Researcher: The target is a cyclic nucleotide-binding domain-containing protein from an Elusimicrobiota bacterium.

Target sequence: MAEKPNNLNIHPKDLDWLANALKLSEALSDAPALESILTSLPAISLELWPAQKDVMREGEKGEDFYVVYKGKLSVWRRPGKIGILQSGDFFGEIGFFLKSARSATVRTETECRLFRFPAGEFSAVLKRHRMLERWVTQVACKRIERMFADAAL

Starting minibinder sequence: SEEEKKALFERFIEGFKKFKKKIRKKEKKDDDDSDLSEKILEELKRRGIEYFGDNEEDKKELIKVFYN

Predicted complex (target, then binder):
């Protein structure tokens, strides 16, 4: 079982950042309404991860969705490194959408602060925000197409 | 280049076939989230036509793969 990170308190400013990072202010006419929705989902957590830790590993079961608040992570799929994640990026979306094993290892390269959405919480957000769902779907498709191009499936 | 685009097309076709097969197996296990998997499939189809659909032979192959 992966090491448990420390949970940080989530303040309204953190949720405002999160709403903007998820492009929700552009997808909604009222960003305060989205912030209210996010505060009503008490299982969302802000986690503090030390550097050089695997947040998820290729092949593991897991459906949680993550957004990078602070820090830098690397993405690995055999045989090597395929990308970098930083503030404003999200990951775990393929396992979330497909209810499948993790498609890559995501490793912290610095100390990181990560928002974690349990699958049910993120599903609820997506069902209420069609434009967010479309945007996350677009990003997921781009990443899947990169996997096709790399012959990684 | 045309050679690079043809190679990407072939990889897209093969990748999509494997991916579609993987998704069909998962749908039988989870009713609540099957809609999200189908949204990914539909968007991949749309993007495939956008990227490769200028060539009529390739477009016909895509449609065949997408719907069978």
């Amino acid at each position: 079982m992966a090491e448990k990170p420390n949970n940080l308190n989530i303040h309204p400013k953190d949720l405002d950042w999160l709403a903007n990072a998820l492009k929700l202010s552009e997808a909604l006419s009222d960003a305060p309404a989205l912030e209210s929705i996010l505060t009503s989902l008490p299982a969302i957590s802000l986690e503090l991860w030390p550097a050089q830790k695997d947040v998820m590993r290729e092949g593991e079961k897991g459906e949680d969705f993550y957004v990078v608040y602070k820090g830098k992570l690397s993405v690995w799929r055999r045989p090597g490194k395929i990308g970098i994640l930083q503030s404003g990026d999200f990951f775990g979306e393929i396992g979330f959408f497909l209810k499948s094993a993790r498609s890559a290892t995501v490793r912290t390269e610095t100390e990181c602060r990560l928002f974690r959405f349990p699958a049910g919480e993120f599903s609820a957000v997506l069902k209420r925000h069609r434009m967010l769902e479309r945007w996350v779907t677009q990003v997921a498709c781009k990443r899947i197409e990169r996997m096709f191009a790399d012959a990684a499936l | 280049s045309e050679e690079e685009k043809k190679a990407l097309f072939e990889r897209f076709i093969e990748g999509f076939k494997k991916f579609k097969k993987k998704i069909r197996k998962k749908e039988k296990k989870d009713d609540d989230d099957s809609d999200l998997s189908e949204k990914i499939l539909e968007e991949l189809k749309r993007r495939g036509i956008e990227y490769f659909g200028d060539n009529e032979e390739d477009k016909k192959e895509l449609i065949k793969v997408f719907y069978n």

Modeller: Structures and binding effects here are model predictions, so experiments might show something different.

Researcher: What happens when the binder takes Lys18→Arg, Phe19→Ser, Asp33→Asn and Glu43→Ser?

Modeller: The modelled interaction gets much weaker, and the binder's placement becomes uncertain. Phe19, in its first helix, normally rests against target Leu98, Ile144 and Phe148, a hydrophobic patch that small, polar serine would cover poorly. Neutral Asn33 also cannot keep the loop's salt bridge to target Lys99. Either loss could matter, and we stay with the starting design.

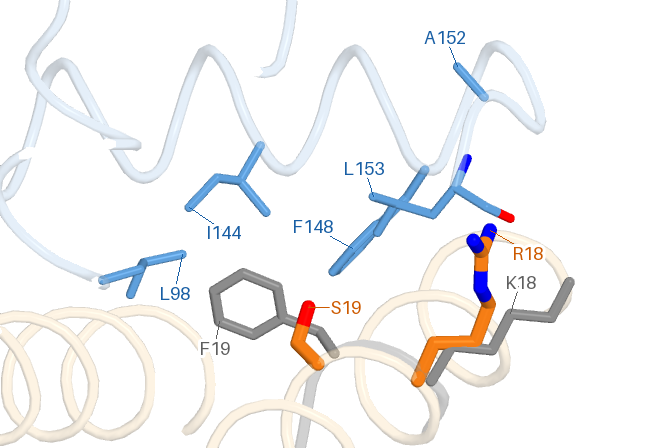
Phe19→Ser and Lys18→Arg are laid onto the earlier pose near target Leu98, Ile144, Phe148 and Leu153, with old side chains gray, new ones orange and target residues blue. Throughout, dashed lines are the polar contacts of just the one model drawn; the description keeps to bonds found in a majority of the models.

Researcher: What about Arg11→Lys, Leu36→Phe, Lys39→Arg and Ile40→Leu?

Modeller: These strengthen the modelled interaction and together become the best design so far. In the binder's second helix, Phe36 keeps leucine's contacts with target Phe96, Phe97 and Glu133 while extending to Ser123, Leu126 and Lys127. Leu40 stays against target Phe97 but trades Thr137 and Cys141 for Leu98 and Ile144. Lys11 still hydrogen-bonds to the backbone of target Ala149, and Arg39 retains the salt bridge to target Glu133. Fuller hydrophobic packing is a plausible explanation, though no single edit can take the credit.

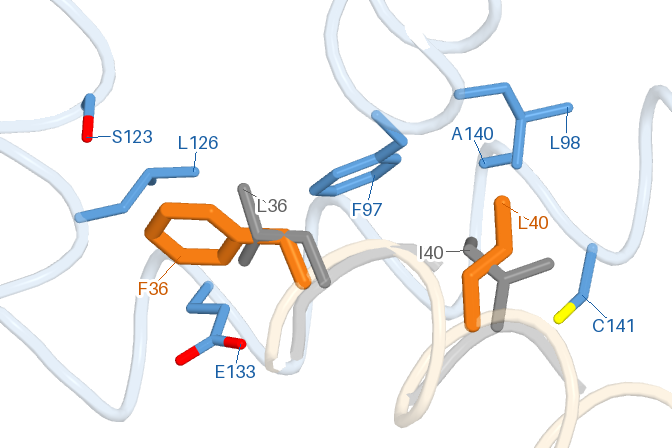
Leu36→Phe and Ile40→Leu are shown with target Phe97, Leu98, Ser123, Leu126 and Glu133.

Researcher: From there, what do Lys11→Thr and Asp32→Trp do?

Modeller: They leave the modelled interaction far weaker, with no reliable bound structure. Short, branched threonine may not reach target Ala149 as Lys11 does, and it is less suited to a helix. Loop residue Asp32 only grazes target Lys127, but tryptophan replaces its complementary charge with considerable bulk. Neither edit is kept.

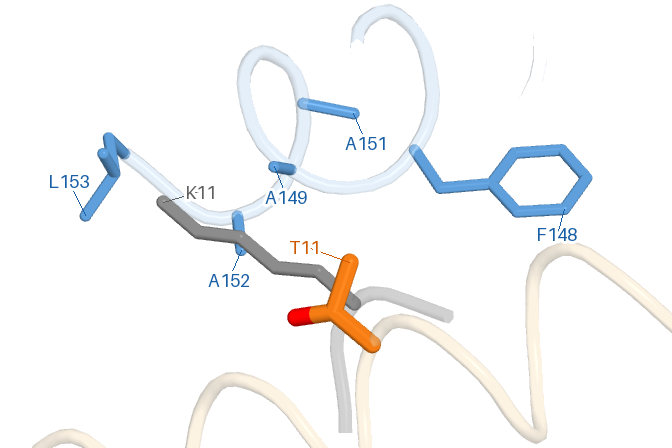
Lys11→Thr appears beside target Phe148, Ala149 and Ala152.

Researcher: And Lys11→Leu, Asp32→Tyr, Ser37→Tyr and Glu43→Leu?

Modeller: The modelled interaction falls off sharply, and where the binder sits is unclear. Glu43, in the second helix, lies along target Thr137, Gln138 and Cys141, with a hydrogen bond to Gln138 that leucine's side chain cannot make. Tyrosine might also be too large where Ser37 skims target Phe97 and Leu98. The variant is set aside.

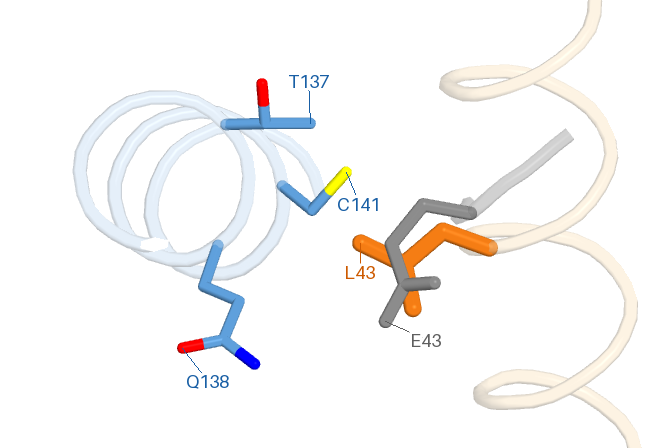
Glu43→Leu is drawn with target Thr137, Gln138 and Cys141.

Researcher: How does the binder fare with Phe19→Leu and Asp35→Glu?

Modeller: The modelled interaction gets stronger, making this the best design so far. Asp35, in the second helix, has no lasting contact with the target, whereas the longer Glu35 forms a salt bridge with target Arg130. Leu19 remains against target Leu98 and Phe148, giving up Ile144 and picking up Leu153. The new charge pair may explain the gain, but so may the altered packing. Either way, position 19 does not need an aromatic ring.

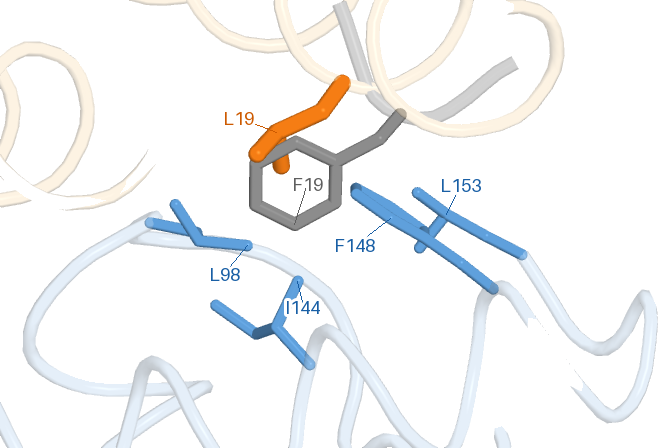
Phe19→Leu is shown among target Leu98, Ile144, Phe148 and Leu153.

Researcher: With those in place, what comes of Phe12→Val, Lys22→Glu, Ile23→Glu and Arg47→Lys?

Modeller: A much weaker modelled interaction, without a dependable pose. In the first helix, Val12 offers less surface than Phe12 to target Phe148, and Glu23 puts a charge where isoleucine meets target Leu98. In the second, Lys47 stays positive but may not reproduce arginine's fit against target Cys141 and Glu145. The causes cannot be separated, and none of these edits goes forward.

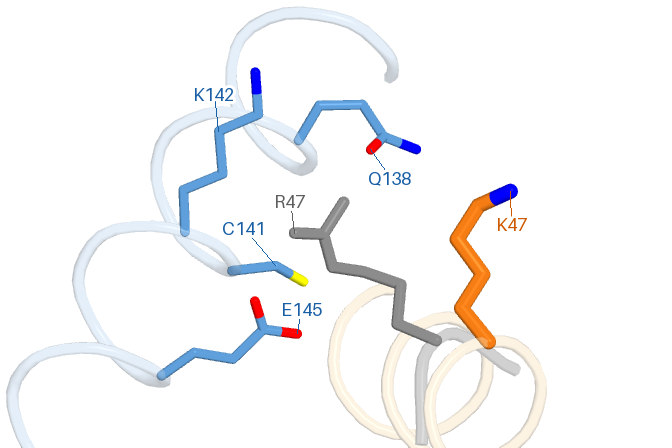
Arg47→Lys is laid onto the earlier pose near target Cys141 and Glu145.

Researcher: What do Phe16→Tyr and Asp33→Val give?

Modeller: The modelled interaction weakens greatly, and the arrangement of the complex is in doubt. Loop residue Asp33 forms salt bridges with target Lys99 and Lys127 and a hydrogen bond with Ser123, none of which valine's side chain can supply. That seems the likelier cause, since Phe16 only brushes target Phe148, although the added hydroxyl could disturb the binder's own packing. Both edits are dropped.

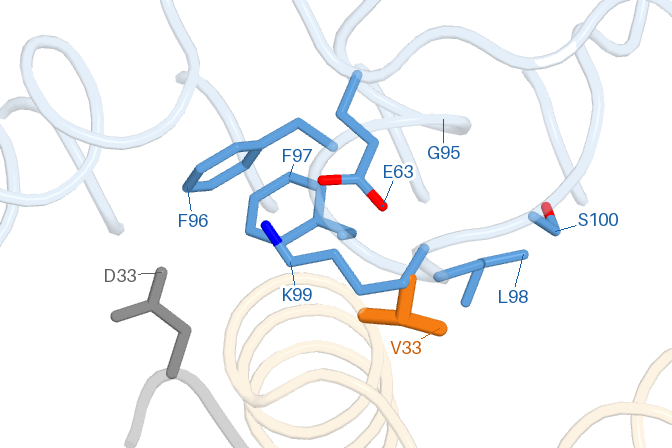
Asp33→Val is overlaid on the earlier pose beside target Phe96, Phe97 and Lys99.

Researcher: How about Lys29→Arg with Arg39→Asp?

Modeller: That pair makes the modelled interaction far weaker and leaves the pose unresolved, so it is not kept. Lys29 has no regular partner on the target. Arg39 sits near the like-charged target Arg130 but forms a salt bridge with Glu133. Aspartate might seem to suit Arg130, yet it would repel Glu133, which is probably the more important neighbour.

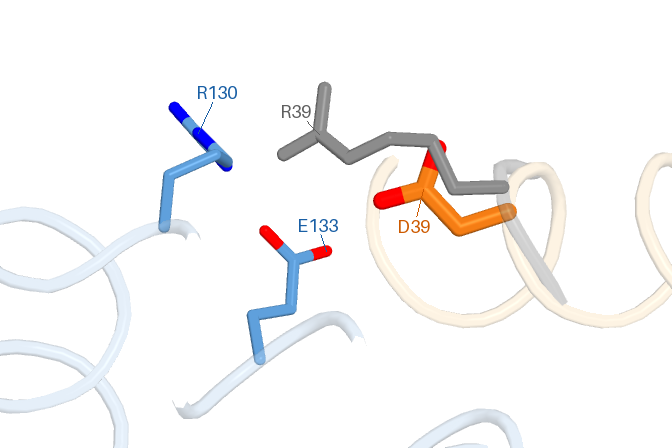
Arg39→Asp is placed on the earlier pose with target Arg130 and Glu133.

Researcher: What is the effect of Asp33→Glu and Glu43→Tyr?

Modeller: The modelled interaction is much weaker, with no trustworthy placement. Glu33 preserves the negative charge, but its extra length may misalign it with target Lys99, Lys127 and Ser123. Tyr43 brings a broad ring to the spot where flexible glutamate lies along target Thr137, Gln138 and Cys141. Either could be responsible, and the best design so far stands.

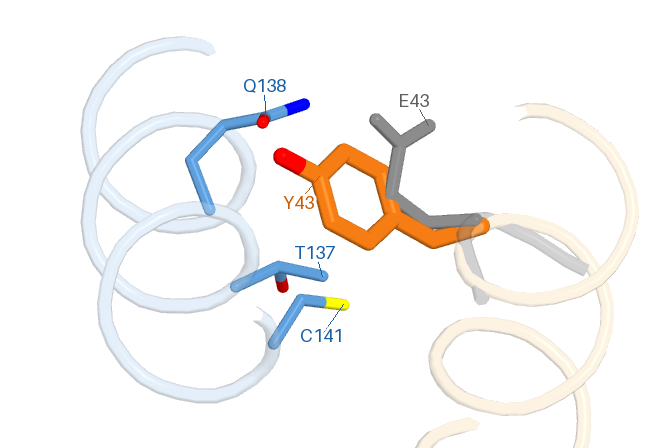
Glu43→Tyr is laid onto the earlier pose beside target Thr137, Gln138 and Cys141.

Researcher: And Phe12→Tyr, Asp33→Pro, Phe36→Asn and Gly48→Met?

Modeller: Together they weaken the modelled interaction severely, and the bound geometry is uncertain. Asn36 is small and polar where phenylalanine nestles among target Phe96, Phe97 and Leu126. Pro33 removes the charge facing target Lys99 and Lys127 and constrains the loop. These likely losses obscure any effect of Tyr12 or Met48, and the whole set is discarded.

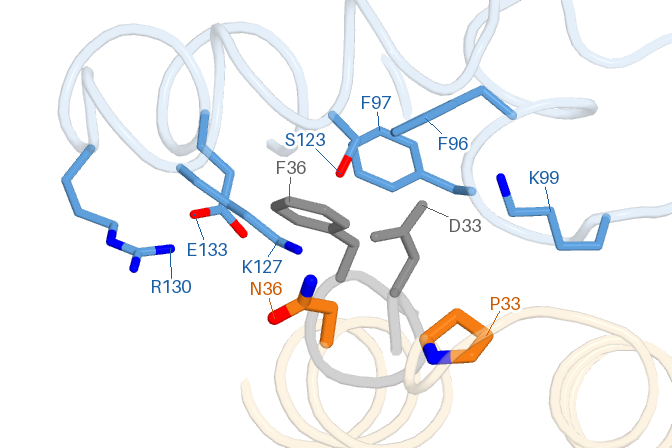
Phe36→Asn and Asp33→Pro are overlaid on the earlier pose near target Phe96, Phe97, Lys99 and Lys127.

Researcher: What follows from Lys11→Met and Lys18→Trp?

Modeller: The modelled interaction gets weaker, so these are left behind. Met11 meets target Phe148, Ala151 and Ala152 in place of lysine's partner Ala149. Trp18 makes no consistent contact where lysine grazed target Leu153, and binder Leu19 loses Leu153 too. Binder Tyr51 gains a hydrogen bond to target Glu145, so the contacts give a mixed picture and do not fully explain the decline.

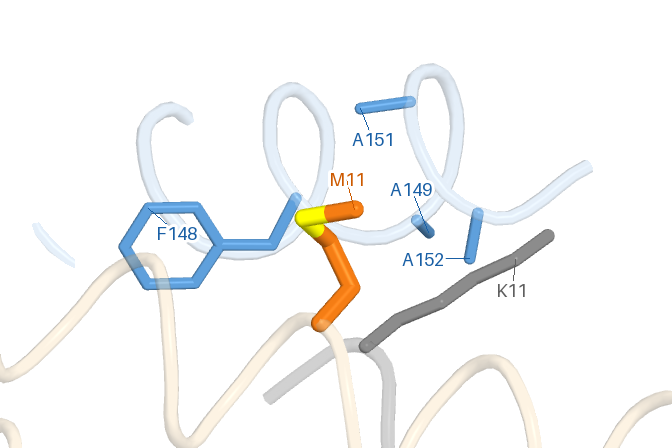
Lys11→Met is shown with target Phe148, Ala149, Ala151 and Ala152.

Researcher: What about Phe12→His, Lys18→Gly, Asp32→Glu and Glu35→Gln?

Modeller: Here the modelled interaction drops steeply, and the binder has no well-defined position. Histidine is a more polar partner than Phe12 for target Phe148, and neutral Gln35 cannot keep the salt bridge with target Arg130. Gly18 may also loosen the first helix. All are plausible contributors, and the variant goes no further.

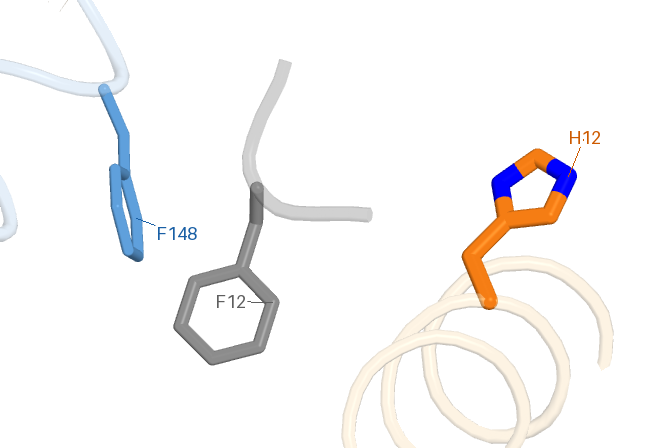
Phe12→His is laid onto the earlier pose next to target Phe148.

Researcher: How do Lys11→Arg, Lys22→Arg, Lys26→Asn and Ser34→Gly turn out?

Modeller: The modelled interaction is essentially unchanged, and the best design so far stays. Arg11 touches target Ala149 and adds a hydrogen bond to its backbone. Asn26 exchanges lysine's packing against target Leu98 and Lys99 for a hydrogen bond to the Leu98 backbone. Arg22 only skims target Ser100, and position 34 has no persistent contact before or after. These positions appear to have some latitude, though gains and losses could be cancelling.

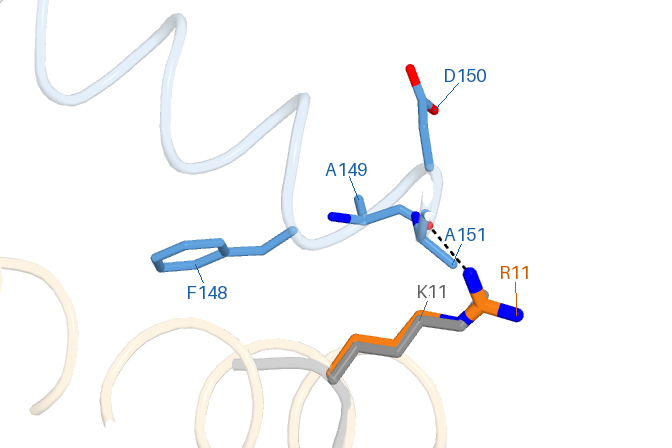
Lys11→Arg is drawn beside target Phe148, Ala149 and Asp150.

Researcher: What happens with Glu35→Trp and Phe36→Tyr?

Modeller: The modelled interaction becomes far weaker, and no convincing pose emerges. Trp35 gives up the charge that pairs with target Arg130. Tyr36 keeps its ring but adds a hydroxyl, which may be hard to accommodate near target Phe96, Phe97 and Leu126. This does not show that tyrosine alone would be harmful, but neither edit is retained.

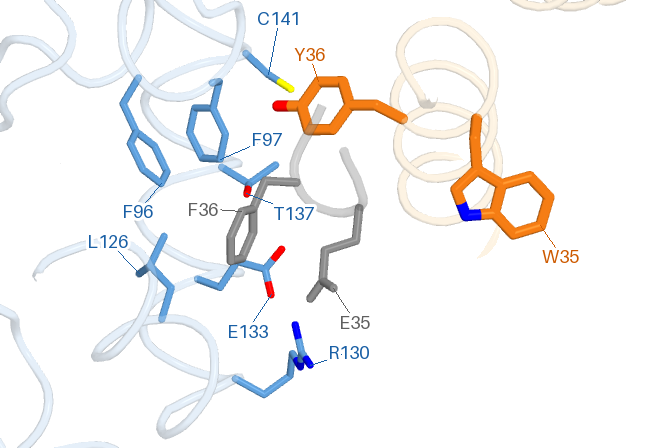
Phe36→Tyr and Glu35→Trp are overlaid on the earlier pose near target Phe96, Phe97, Leu126 and Arg130.

Researcher: And Gly15→Trp, Lys26→Tyr, Glu43→Leu and Leu44→Ile?

Modeller: The result is a much weaker modelled interaction, and the variant is dropped. Where Gly15 makes only glancing contact, tryptophan reaches target Leu98, Ile144 and Phe148. However, binder Leu19 loses target Phe148 and Leu153, and Lys11 loses Ala149, suggesting that the large ring displaces its neighbours. On the target's side, Leu98 also slips away from position 26, Gln138 from position 43, and Cys141 and Glu145 from position 44. A few new contacts elsewhere evidently do not compensate.

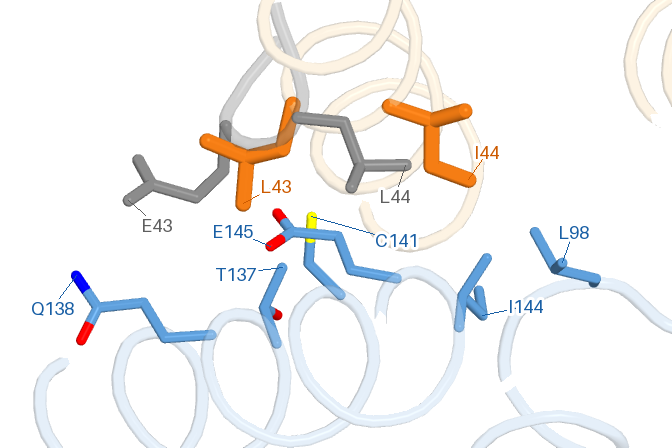
Glu43→Leu and Leu44→Ile are shown with target Thr137, Gln138, Cys141, Ile144 and Glu145.

Researcher: What do Asp33→Gln and Arg47→His do?

Modeller: They greatly weaken the modelled interaction and are not carried forward. Gln33 touches target Lys99 and hydrogen-bonds to the backbone of Phe96, but the salt bridges to Lys99 and Lys127 are gone. His47 makes a hydrogen bond to target Glu145 in place of arginine's salt bridge and no longer lies against Cys141. Neutral hydrogen bonds seem a poor substitute for these charge pairs, although the two edits cannot be judged separately.

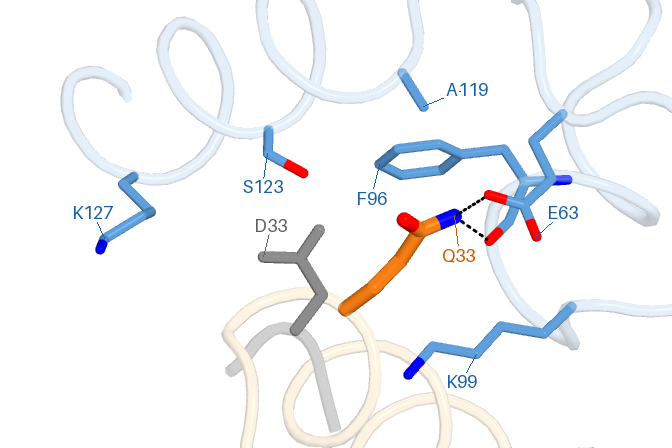
Asp33→Gln appears among target Phe96, Lys99, Ser123 and Lys127.

Researcher: How about Lys22→Val, Asp32→Glu, Leu40→Thr and Leu44→Phe?

Modeller: The modelled interaction is far weaker, and the binder cannot be placed with confidence. Threonine is shorter and more polar than Leu40, so it would probably cover target Phe97 and Ile144 less well. One helical turn along, Phe44 may crowd the space leucine fills against target Cys141, Ile144 and Glu145. The other edits affect only marginal contacts, and none is kept.

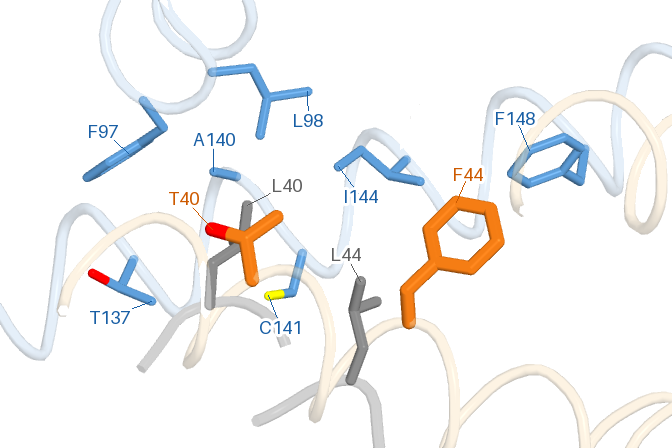
Leu40→Thr and Leu44→Phe are drawn with target Phe97, Cys141, Ile144 and Phe148.

Researcher: What comes of Lys18→Asn, Glu35→Leu, Arg39→Pro and Glu43→Ser?

Modeller: The modelled interaction weakens drastically, with the pose left uncertain. Leu35 and Pro39 remove the charges that pair with target Arg130 and Glu133, and proline is liable to disrupt the second helix. Ser43 also offers less surface to target Thr137, Gln138 and Cys141. The best design so far remains as it is.

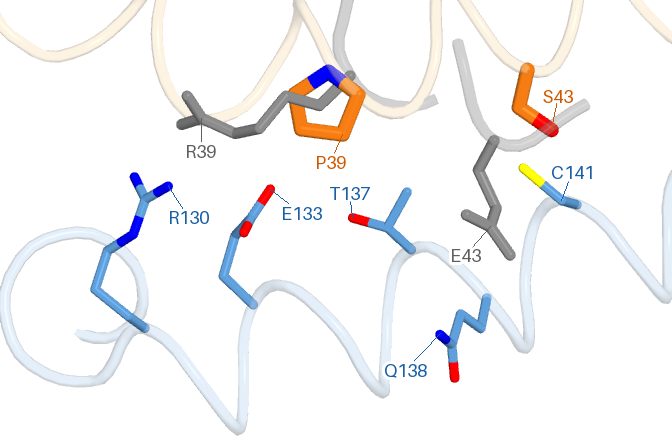
Glu43→Ser and Arg39→Pro are shown near target Arg130, Glu133, Thr137 and Gln138.

Researcher: And Gly15→Leu with Ser37→Trp?

Modeller: Much weaker is the verdict on the modelled interaction, and the pose is unreliable, so neither is kept. Gly15 just brushes target Phe148 and Leu153, while Ser37 grazes target Phe97. Such light contacts might suggest room to fill, but small residues may be what lets the helices sit close. That fits the other variants enlarging these positions, though none changes either alone.

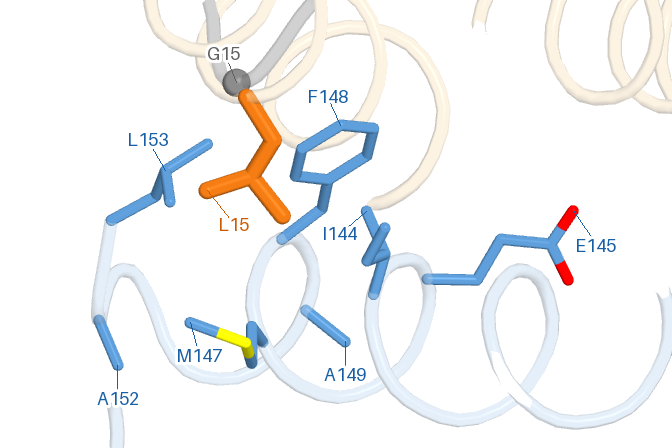
Gly15→Leu is laid onto the earlier pose near target Ile144, Phe148 and Leu153.

Researcher: Which design is best overall, and what does this target want from a binder?

Modeller: The best carries Arg11→Lys, Phe19→Leu, Asp35→Glu, Leu36→Phe, Lys39→Arg and Ile40→Leu. Its modelled interaction is stronger than the starting design's, and its interface is predicted with confidence.

Final sequence: SEEEKKALFEKFIEGFKKLKKKIRKKEKKDDDDSEFSERLLEELKRRGIEYFGDNEEDKKELIKVFYN

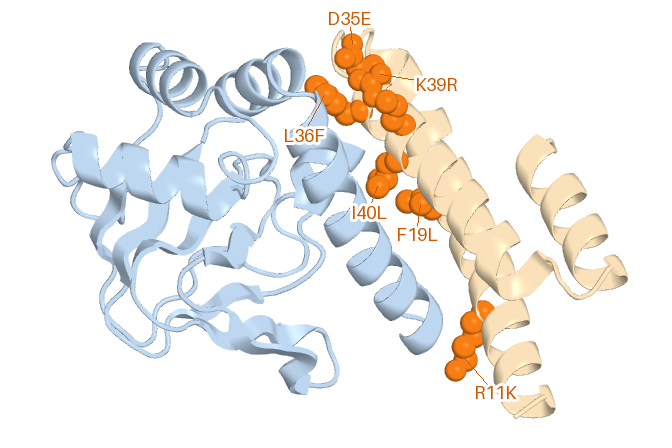
The whole final complex is shown with the target pale blue, the binder pale orange and side chains that differ from the start as orange spheres.

Modeller: The predictions favor a well-fitted hydrophobic face. Binder Phe36 sits against target Phe96, Phe97 and Leu126, while Leu40 and Leu44 continue along Phe97, Cys141 and Ile144. From the first helix, Phe12, Leu19 and Ile23 cover target Phe148 and Leu98.

Around that face, they favor matched charges: binder Asp33 for target Lys99 and Lys127, Glu35 for Arg130, Arg39 for Glu133 and Arg47 for Glu145. Glutamate suits binder position 43, beside target Gln138, and either lysine or arginine serves at 11.

They argue against neutralizing or reversing those charges, putting polar side chains on the hydrophobic face, enlarging binder Gly15 or Ser37, and placing proline in the second helix. Because every variant combines edits, each preference for a single position remains an inference.